# Shaping a minibinder against a VapC toxin

A methionine at the end of a helix, just before a proline-containing loop, offers a greasy foothold on a surface otherwise marked by alanines, backbone atoms and acidic side chains. That surface belongs to our target, a VapC family toxin from a Pseudomonas type II toxin-antitoxin system. Every structure and outcome here is computed, and nothing has been measured.

Target sequence: MKYLLDTHLLAWAMIDSPKLSNRARAIIMEPSNTLYFSVVSLWELAIKGRVDQVGISAAELREELLAAGYEELPIIAAHTLGVATLPPIHRDPFDRLLIATAASYMGGMTLLTHDATVAQYASTIVHV

The starting design is a 92-residue minibinder: SKEVAKKIIKEIIDLIKERGLKDVLKKFKKRKKEYEKTGSKEELYKLLYDVYRDIVDAIDEEGKNESPEEVNKKKREVGAKYYKMKKQIRDN

A model of the two together, with the target as the first chain:
């Protein structure tokens, strides 16, 4: 399975936070799963300085994710244009871009999210 | 506990040997001797992290002629063992 993780899950996974659910842990720990992060999450962290109470820098997060075998996704025009088609259920621009990113991938990519509101966008989005 | 630390150290050695990482094993044994001087939980986390990064670096070096997908799968396998050991330290 191909999973794109939202920014909270990425940060929690890298520090092994107790906030990371058992379901999320099982998905992350399964080596046959392909795990992705979008540079959108690095940008979000760079702007906000932290995610939740996790004080990891964007550079440190990227280094840890690459070392852990996550695949990095760039932002491309298809992702950004896809945001305009999203109904106004959720307003966070970073999450909206993640939703559009996962939806754009041929062959399927599951957005894994900590946010139940994000999961309302599609049955293919997994809330954990 | 000291039993958890002994188990983790054995798992690390086994992981390094399974991959034939002779230089990583040599570095790990030196670091293990330093850890044993204090035996603190903080030093055990450091020992585990340092060897994890050495293994990842070796995977990247050996994988220069492999696909990124194959290299990343190996990293996820090592990472799963790393996270499991890290959780064992945390829970004890």
């Amino acid at each position: 399975m191909k999973y794109l993780l939202d920014t909270h899950l990425l940060a929690w996974a890298m520090i092994d936070s107790p906030k990371l659910s058992n379901r999320a842990r099982a998905i992350i720990m399964e080596p046959s799963n392909t795990l992705y992060f979008s540079v959108v999450s690095l940008w979000e962290l760079a702007i906000k300085g932290r995610v939740d109470q996790v004080g990891i820098s964007a550079a440190e997060l990227r280094e840890e994710l690459l070392a852990a075998g996550y695949e990095e996704l760039p932002i491309i025009a298809a992702h950004t244009l896809g945001v305009a088609t999203l109904p106004p259920i959720h307003r966070d621009p970073f999450d909206r871009l993640l939703i559009a990113t996962a939806a754009s991938y041929m062959g399927g990519m599951t957005l894994l999210t900590h946010d139940a509101t994000v999961a309302q966008y599609a049955s293919t989005i997994v809330h954990v | 506990s000291k039993e958890v630390a002994k188990k983790i150290i054995k798992e690390i050695i086994d992981l390094i040997k399974e991959r034939g990482l002779k230089d990583v094993l040599k570095k790990f044994k030196k670091r293990k001797k330093e850890y044993e001087k204090t035996g603190s939980k903080e030093e055990l986390y450091k020992l585990l992290y340092d060897v994890y990064r050495d293994i990842v670096d070796a995977i990247d070096e050996e994988g220069k002629n492999e696909s990124p997908e194959e290299v990343n799968k190996k990293k996820r396998e090592v990472g799963a063992k790393y996270y499991k050991m890290k959780k064992q330290i945390r829970d004890n």

Its third helix faces target E64 and A67, while its fourth runs past G69, P31 and M29 toward D16. Every substitution is in the binder, and each step is compared with the best design so far.

## 1. K75G + K86R

Binder K75 hydrogen-bonds to the backbone of target L66 and rests against A67 and G69, while K86 only grazes target D16.

The variant is predicted to bind far worse, with no reliable placement on the target. Glycine removes the side chain and tends to destabilize helices, making it the likelier cause, though this pair cannot establish that.

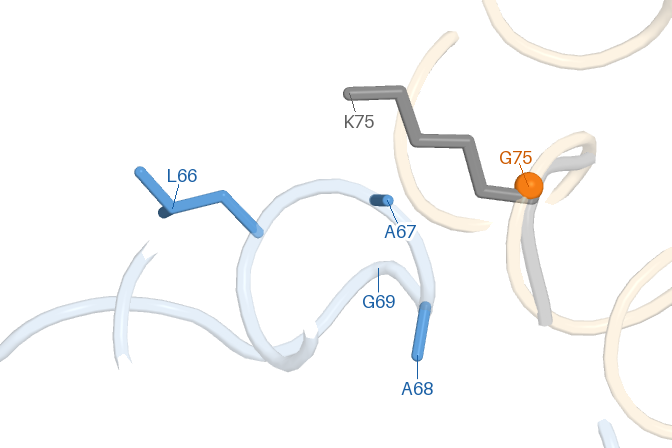
K75G, overlaid on the earlier pose beside target L66, A67, A68 and G69, with the old side chain gray, the new one orange and target residues blue. Only one of the repeated predictions is pictured each time, with dashes for its possible hydrogen bonds; the text goes by what most predictions agree on, which may be fewer bonds.

## 2. R53Q + E77D

Binder R53 forms a salt bridge with target E64, and E77 lies against target P31.

This pair comes out far behind in the prediction, and its docking is too uncertain to read. Glutamine cannot supply arginine's charge, while aspartate is shorter than glutamate and less suited to helices. Either could be costly.

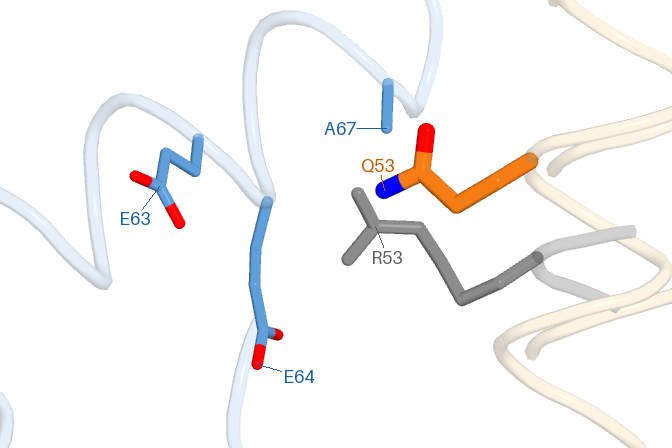
R53Q near target E63, E64 and A67.

## 3. Y52F + E69H

Binder Y52 brushes target A67 and A68, and E69 sits near the like charge of target E71.

Predicted binding is far worse, with no dependable pose. Removing a hydroxyl and relieving a repulsion both sound harmless, and the starting contacts do not explain the loss.

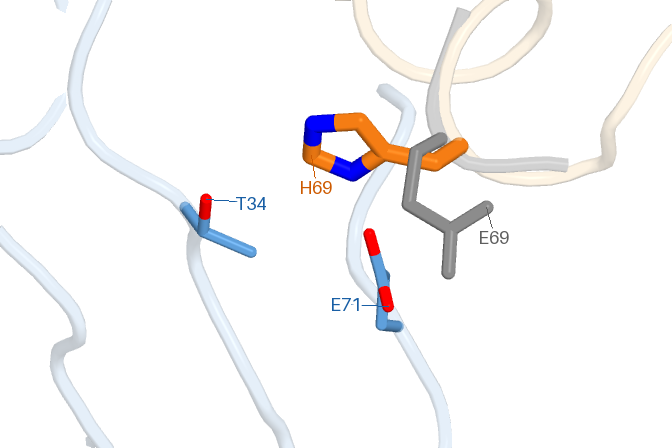
E69H near target T34 and E71.

## 4. Y49V + K87Y

Binder Y49 presses on target E64 and hydrogen-bonds to it, while K87 makes glancing contact with target D16.

The design is predicted to bind worse. V49 has no steady target contact, and Y87 settles against D16, R25 and M29. Binder R76 trades its hydrogen bonds to the P31 and N33 backbone for one to I28. The added packing may not repay the lost E64 contact or the removal of a positive charge near D16.

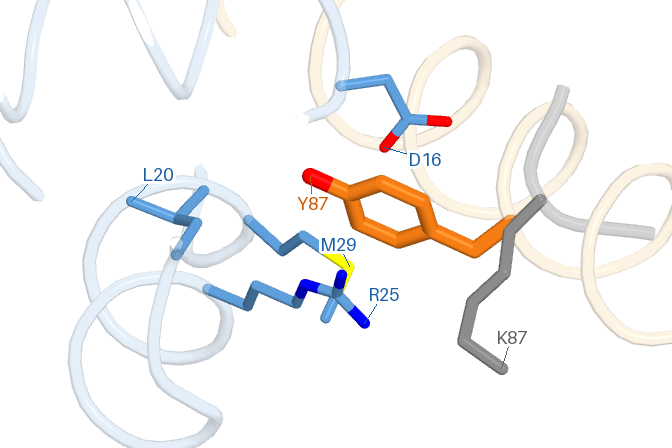
K87Y among target D16, L20, R25 and M29.

## 5. P68K + K73F

Binder P68 has no steady contact with the target, and K73 just reaches target P31.

The pair comes out ahead in the prediction, and both substitutions are carried forward. K68 lies against target E71 and forms a salt bridge with it, while F73 covers M29 and P31. Each plausibly helps: one pairs opposite charges, and the other lays an aromatic ring on nonpolar side chains.

Other binder residues adjust too. Y52 now packs against A67, N72 hydrogen-bonds to E71, and Y49 moves its hydrogen bond from E64 to E63.

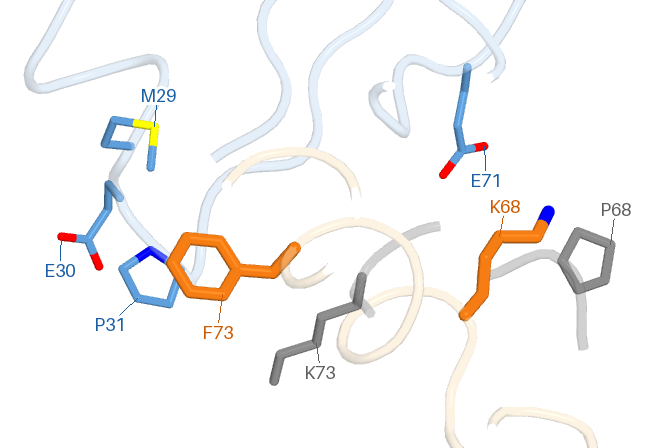
K73F and P68K with target M29, E30, P31 and E71.

## 6. Y49K + K87R

In the best design so far, binder Y49 hydrogen-bonds to target E63, and K87 rests on target D16.

This variant is predicted to bind better, so both substitutions stay. R87 keeps the packing and adds a salt bridge to D16. K49 only skims E63, but binder R53 gains a salt bridge there. Arginine's broad charged tip may meet D16 more readily than lysine's does, though the gain could also come from the rearrangement around E63.

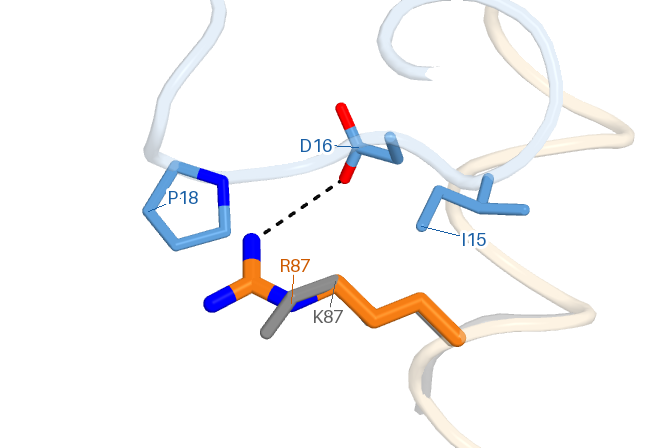
K87R beside target I15, D16 and P18.

## 7. K68L + R76G

Binder K68 holds the salt bridge to target E71. R76 hydrogen-bonds to the backbone of target I28, E30 and N33, packs against I28 and L35, and makes a backbone-to-backbone hydrogen bond with A68.

The prediction puts this variant far behind and cannot place it convincingly. Leucine cannot pair with an acid, and glycine offers neither arginine's side-chain hydrogen bonds nor its nonpolar stem. Two anchors probably go at once, leaving their separate value unknown.

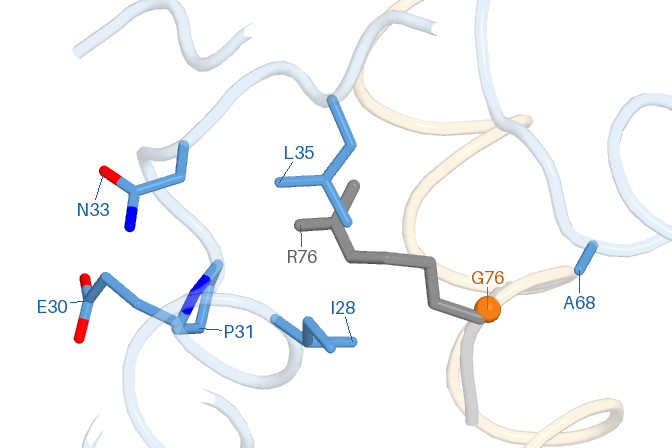
R76G, overlaid on the earlier pose among target I28, E30, P31, N33, L35 and A68.

## 8. F73R + K86R

Binder F73 covers target M29 and P31, and K86 by now forms a salt bridge with target E64.

Binding is predicted to be worse. R73 keeps P31 but loses M29, and R86 gives up the E64 bridge and merely brushes M14. The binder's K68 salt bridge and N72 hydrogen bond to E71 also disappear, as does Y52's packing on A67. A charged group probably suits the M29 patch less than a ring does, and keeping the charge at position 86 does not preserve its pairing.

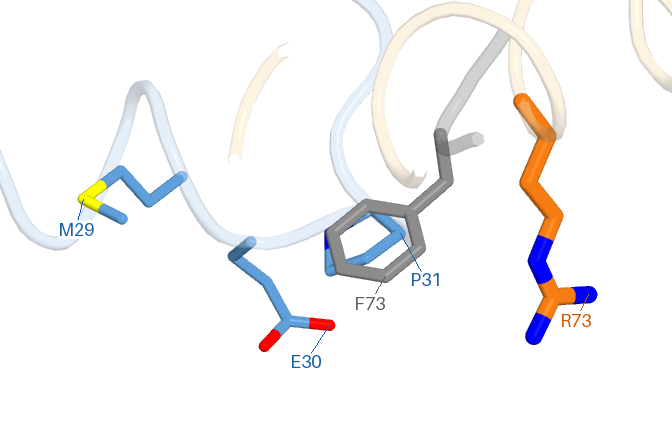
F73R beside target M29, E30 and P31.

## 9. V56F + K75Y

Binder V56 sits against target A67, and K75 lies along A67, A68 and G69.

The variant is predicted to bind far worse, and no trustworthy pose emerges. Alanine and glycine let a partner approach closely, so bulky rings here may hold the binder's helices away from the target.

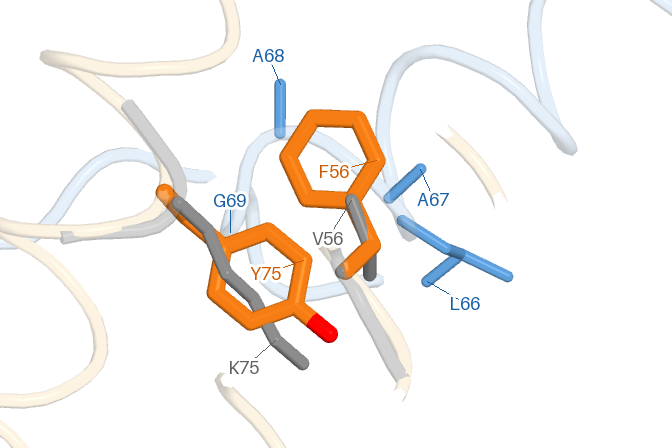
K75Y and V56F, overlaid on the earlier pose by target L66, A67, A68 and G69.

## 10. E43A

Binder E43, in the third helix, makes no steady contact with the target.

The prediction is essentially unchanged, and the substitution is not kept. A43 makes no steady contact either, as expected for a position outside the interface.

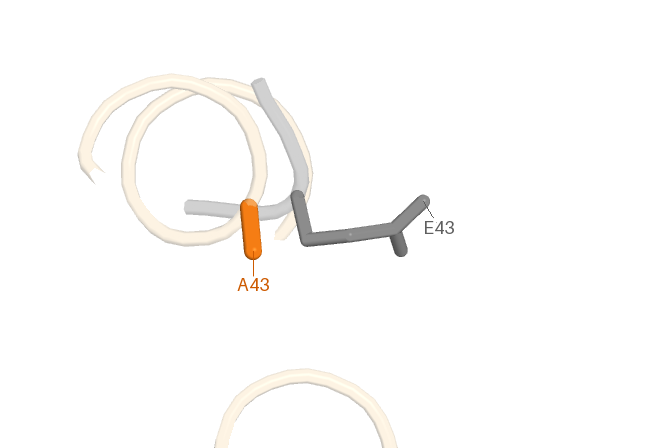
E43A, with no target residue close enough to draw.

## 11. F73L + K75E

Binder F73 rests on target M29 and P31, and K75 on the stretch from A67 to G69.

Together these come out far behind in the prediction, without a credible docking. Leucine offers less surface than phenylalanine. Glutamate puts a negative charge near backbone carbonyls on an already acidic face, which could be the larger problem.

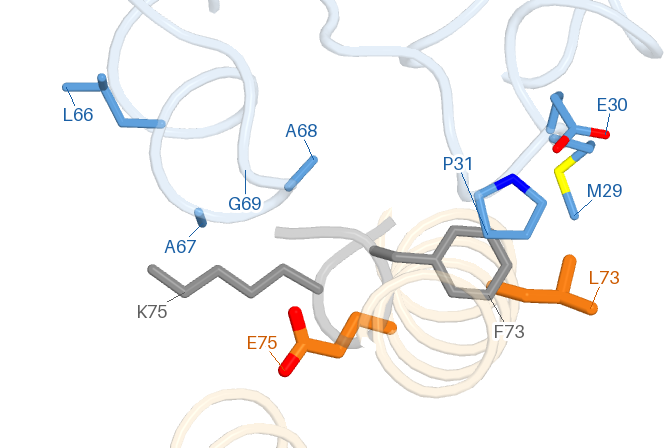
K75E and F73L with target M29, E30, P31 and L66 through G69.

## 12. F73I + R87L

Here the ring of binder F73, on target M29 and P31, is replaced along with R87, the salt-bridge partner of target D16.

Predicted binding is far worse, and the binder's position is unresolved. Leucine cannot complement aspartate, and isoleucine, branched close to the backbone, may not span the patch as a ring does.

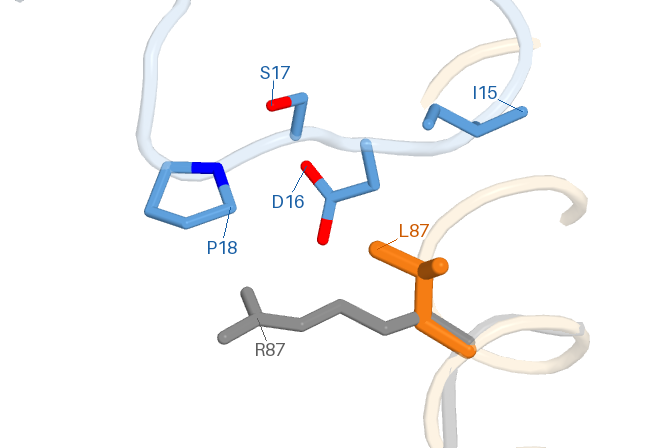
R87L, overlaid on the earlier pose near target I15, D16, S17 and P18.

## 13. R53K + K75Y

Binder R53 pairs with target E63, while K75 packs along target A67, A68 and G69.

The design falls far behind in the prediction, with no pose firm enough to interpret. Lysine keeps the charge at position 53 but has less reach. K75Y is shared with step 9, and glycine, glutamate and tyrosine at position 75 have all accompanied large losses. This suggests that lysine matters there, although each variant carries another substitution.

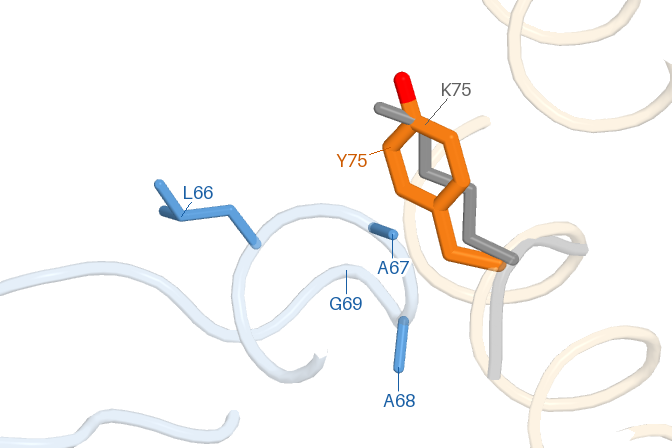
K75Y, overlaid on the earlier pose along target L66, A67, A68 and G69.

## 14. G39E

Binder G39 lies in a loop and has no steady target contact.

The variant comes out about level in the prediction and is set aside. E39 also stays clear of the target. The hydrogen bond from binder N72 to target E71 disappears, suggesting that it contributes little.

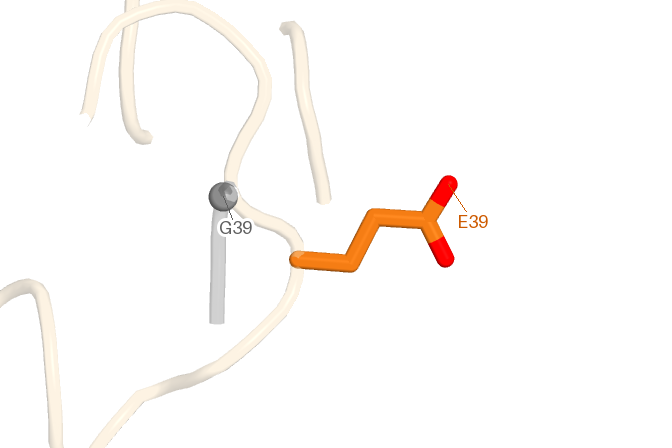
G39E, with the old binder overlaid on the new pose and no target residue close enough to draw.

## 15. Y83A

Binder Y83 packs against target M14, E64 and A68 and hydrogen-bonds to the E64 backbone.

The design is predicted to bind better, and the substitution is kept. A83 sits against M14 and D16, and binder K86 gains a hydrogen bond to the M14 backbone, while the N72 bond to E71 is lost. With only one change, the gain belongs to Y83A. The smaller side chain probably lets the helix settle closer, so a residue with many contacts can still be in the way.

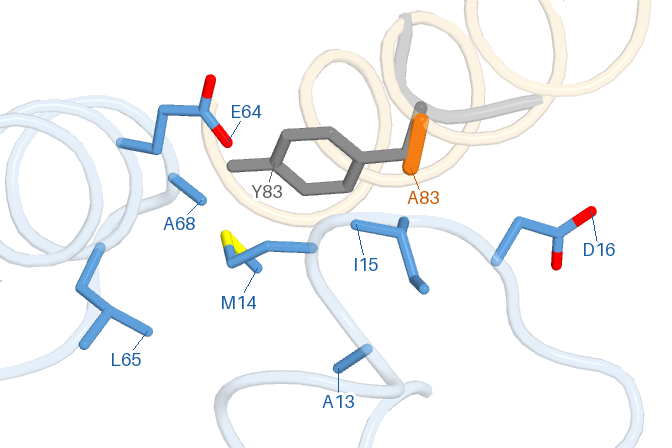
Y83A among target A13, M14, I15, D16, E64, L65 and A68.

## 16. N72L + F73L

Binder N72 rests against target G69, and F73 spans target M29 and P31.

The pair comes out behind in the prediction. L72 still touches G69, but L73 retains only P31. Binder K68 stops packing on E71, and K75 leaves A67 and G69. New contacts from binder E69 to P31 and S32, and from R76 to M29, apparently do not compensate. As in step 8, losing the ring's contact with M29 may contribute.

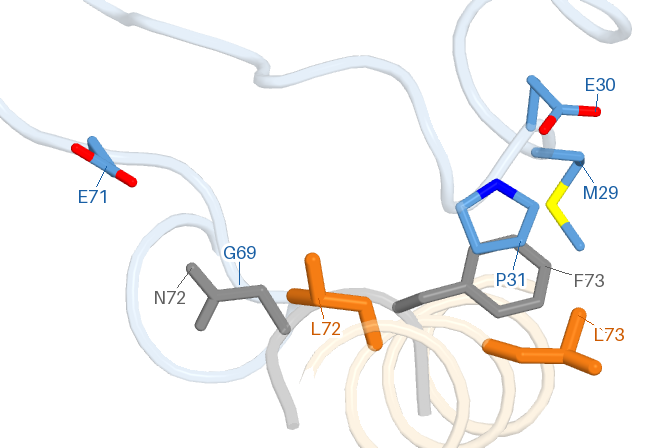
F73L and N72L near target M29, E30, P31, G69 and E71.

## What this target wants from a binder

The best design overall comes from step 15 and carries Y49K + P68K + K73F + Y83A + K87R. It is predicted to bind far better than the starting design, with a confidently modelled interface.

Final sequence: SKEVAKKIIKEIIDLIKERGLKDVLKKFKKRKKEYEKTGSKEELYKLLKDVYRDIVDAIDEEGKNESKEEVNFKKREVGAKYAKMKRQIRDN

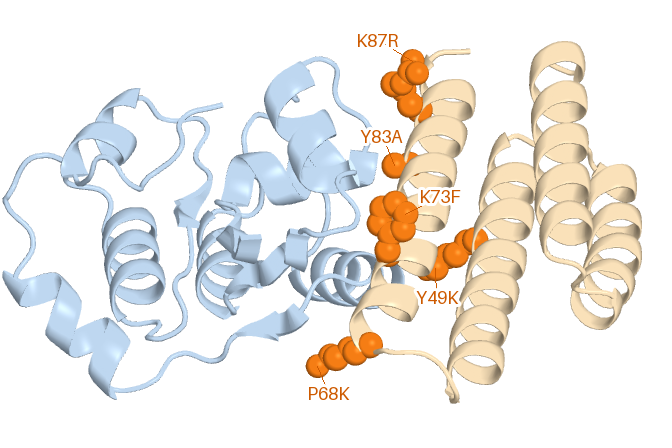
The final complex, with the target pale blue, the binder pale orange and side chains that differ from the start as orange spheres.

The predictions favor positive side chains facing the target's acids: binder R53 with E63, K68 with E71, K86 with E64, and R87 with D16. They also favor long donors that reach the target backbone, chiefly binder R76 at I28, E30 and N33, with K86, R87 and R90 along M14 to D16.

For packing, they favor phenylalanine at binder position 73 over target M29 and P31, lysine at 75 along A67 to G69, and Y52 and V56 against A67. Position 83 does better with a small alanine beside target M14, the only gain traced to a single substitution.

The predictions disfavor added bulk against A67 to G69, glycine at binder positions 75 and 76, loss of charge opposite the acids, and aliphatic or charged replacements for F73. Even lysine and arginine may not be interchangeable. These cautions come from paired substitutions, so they are less certain for any one position.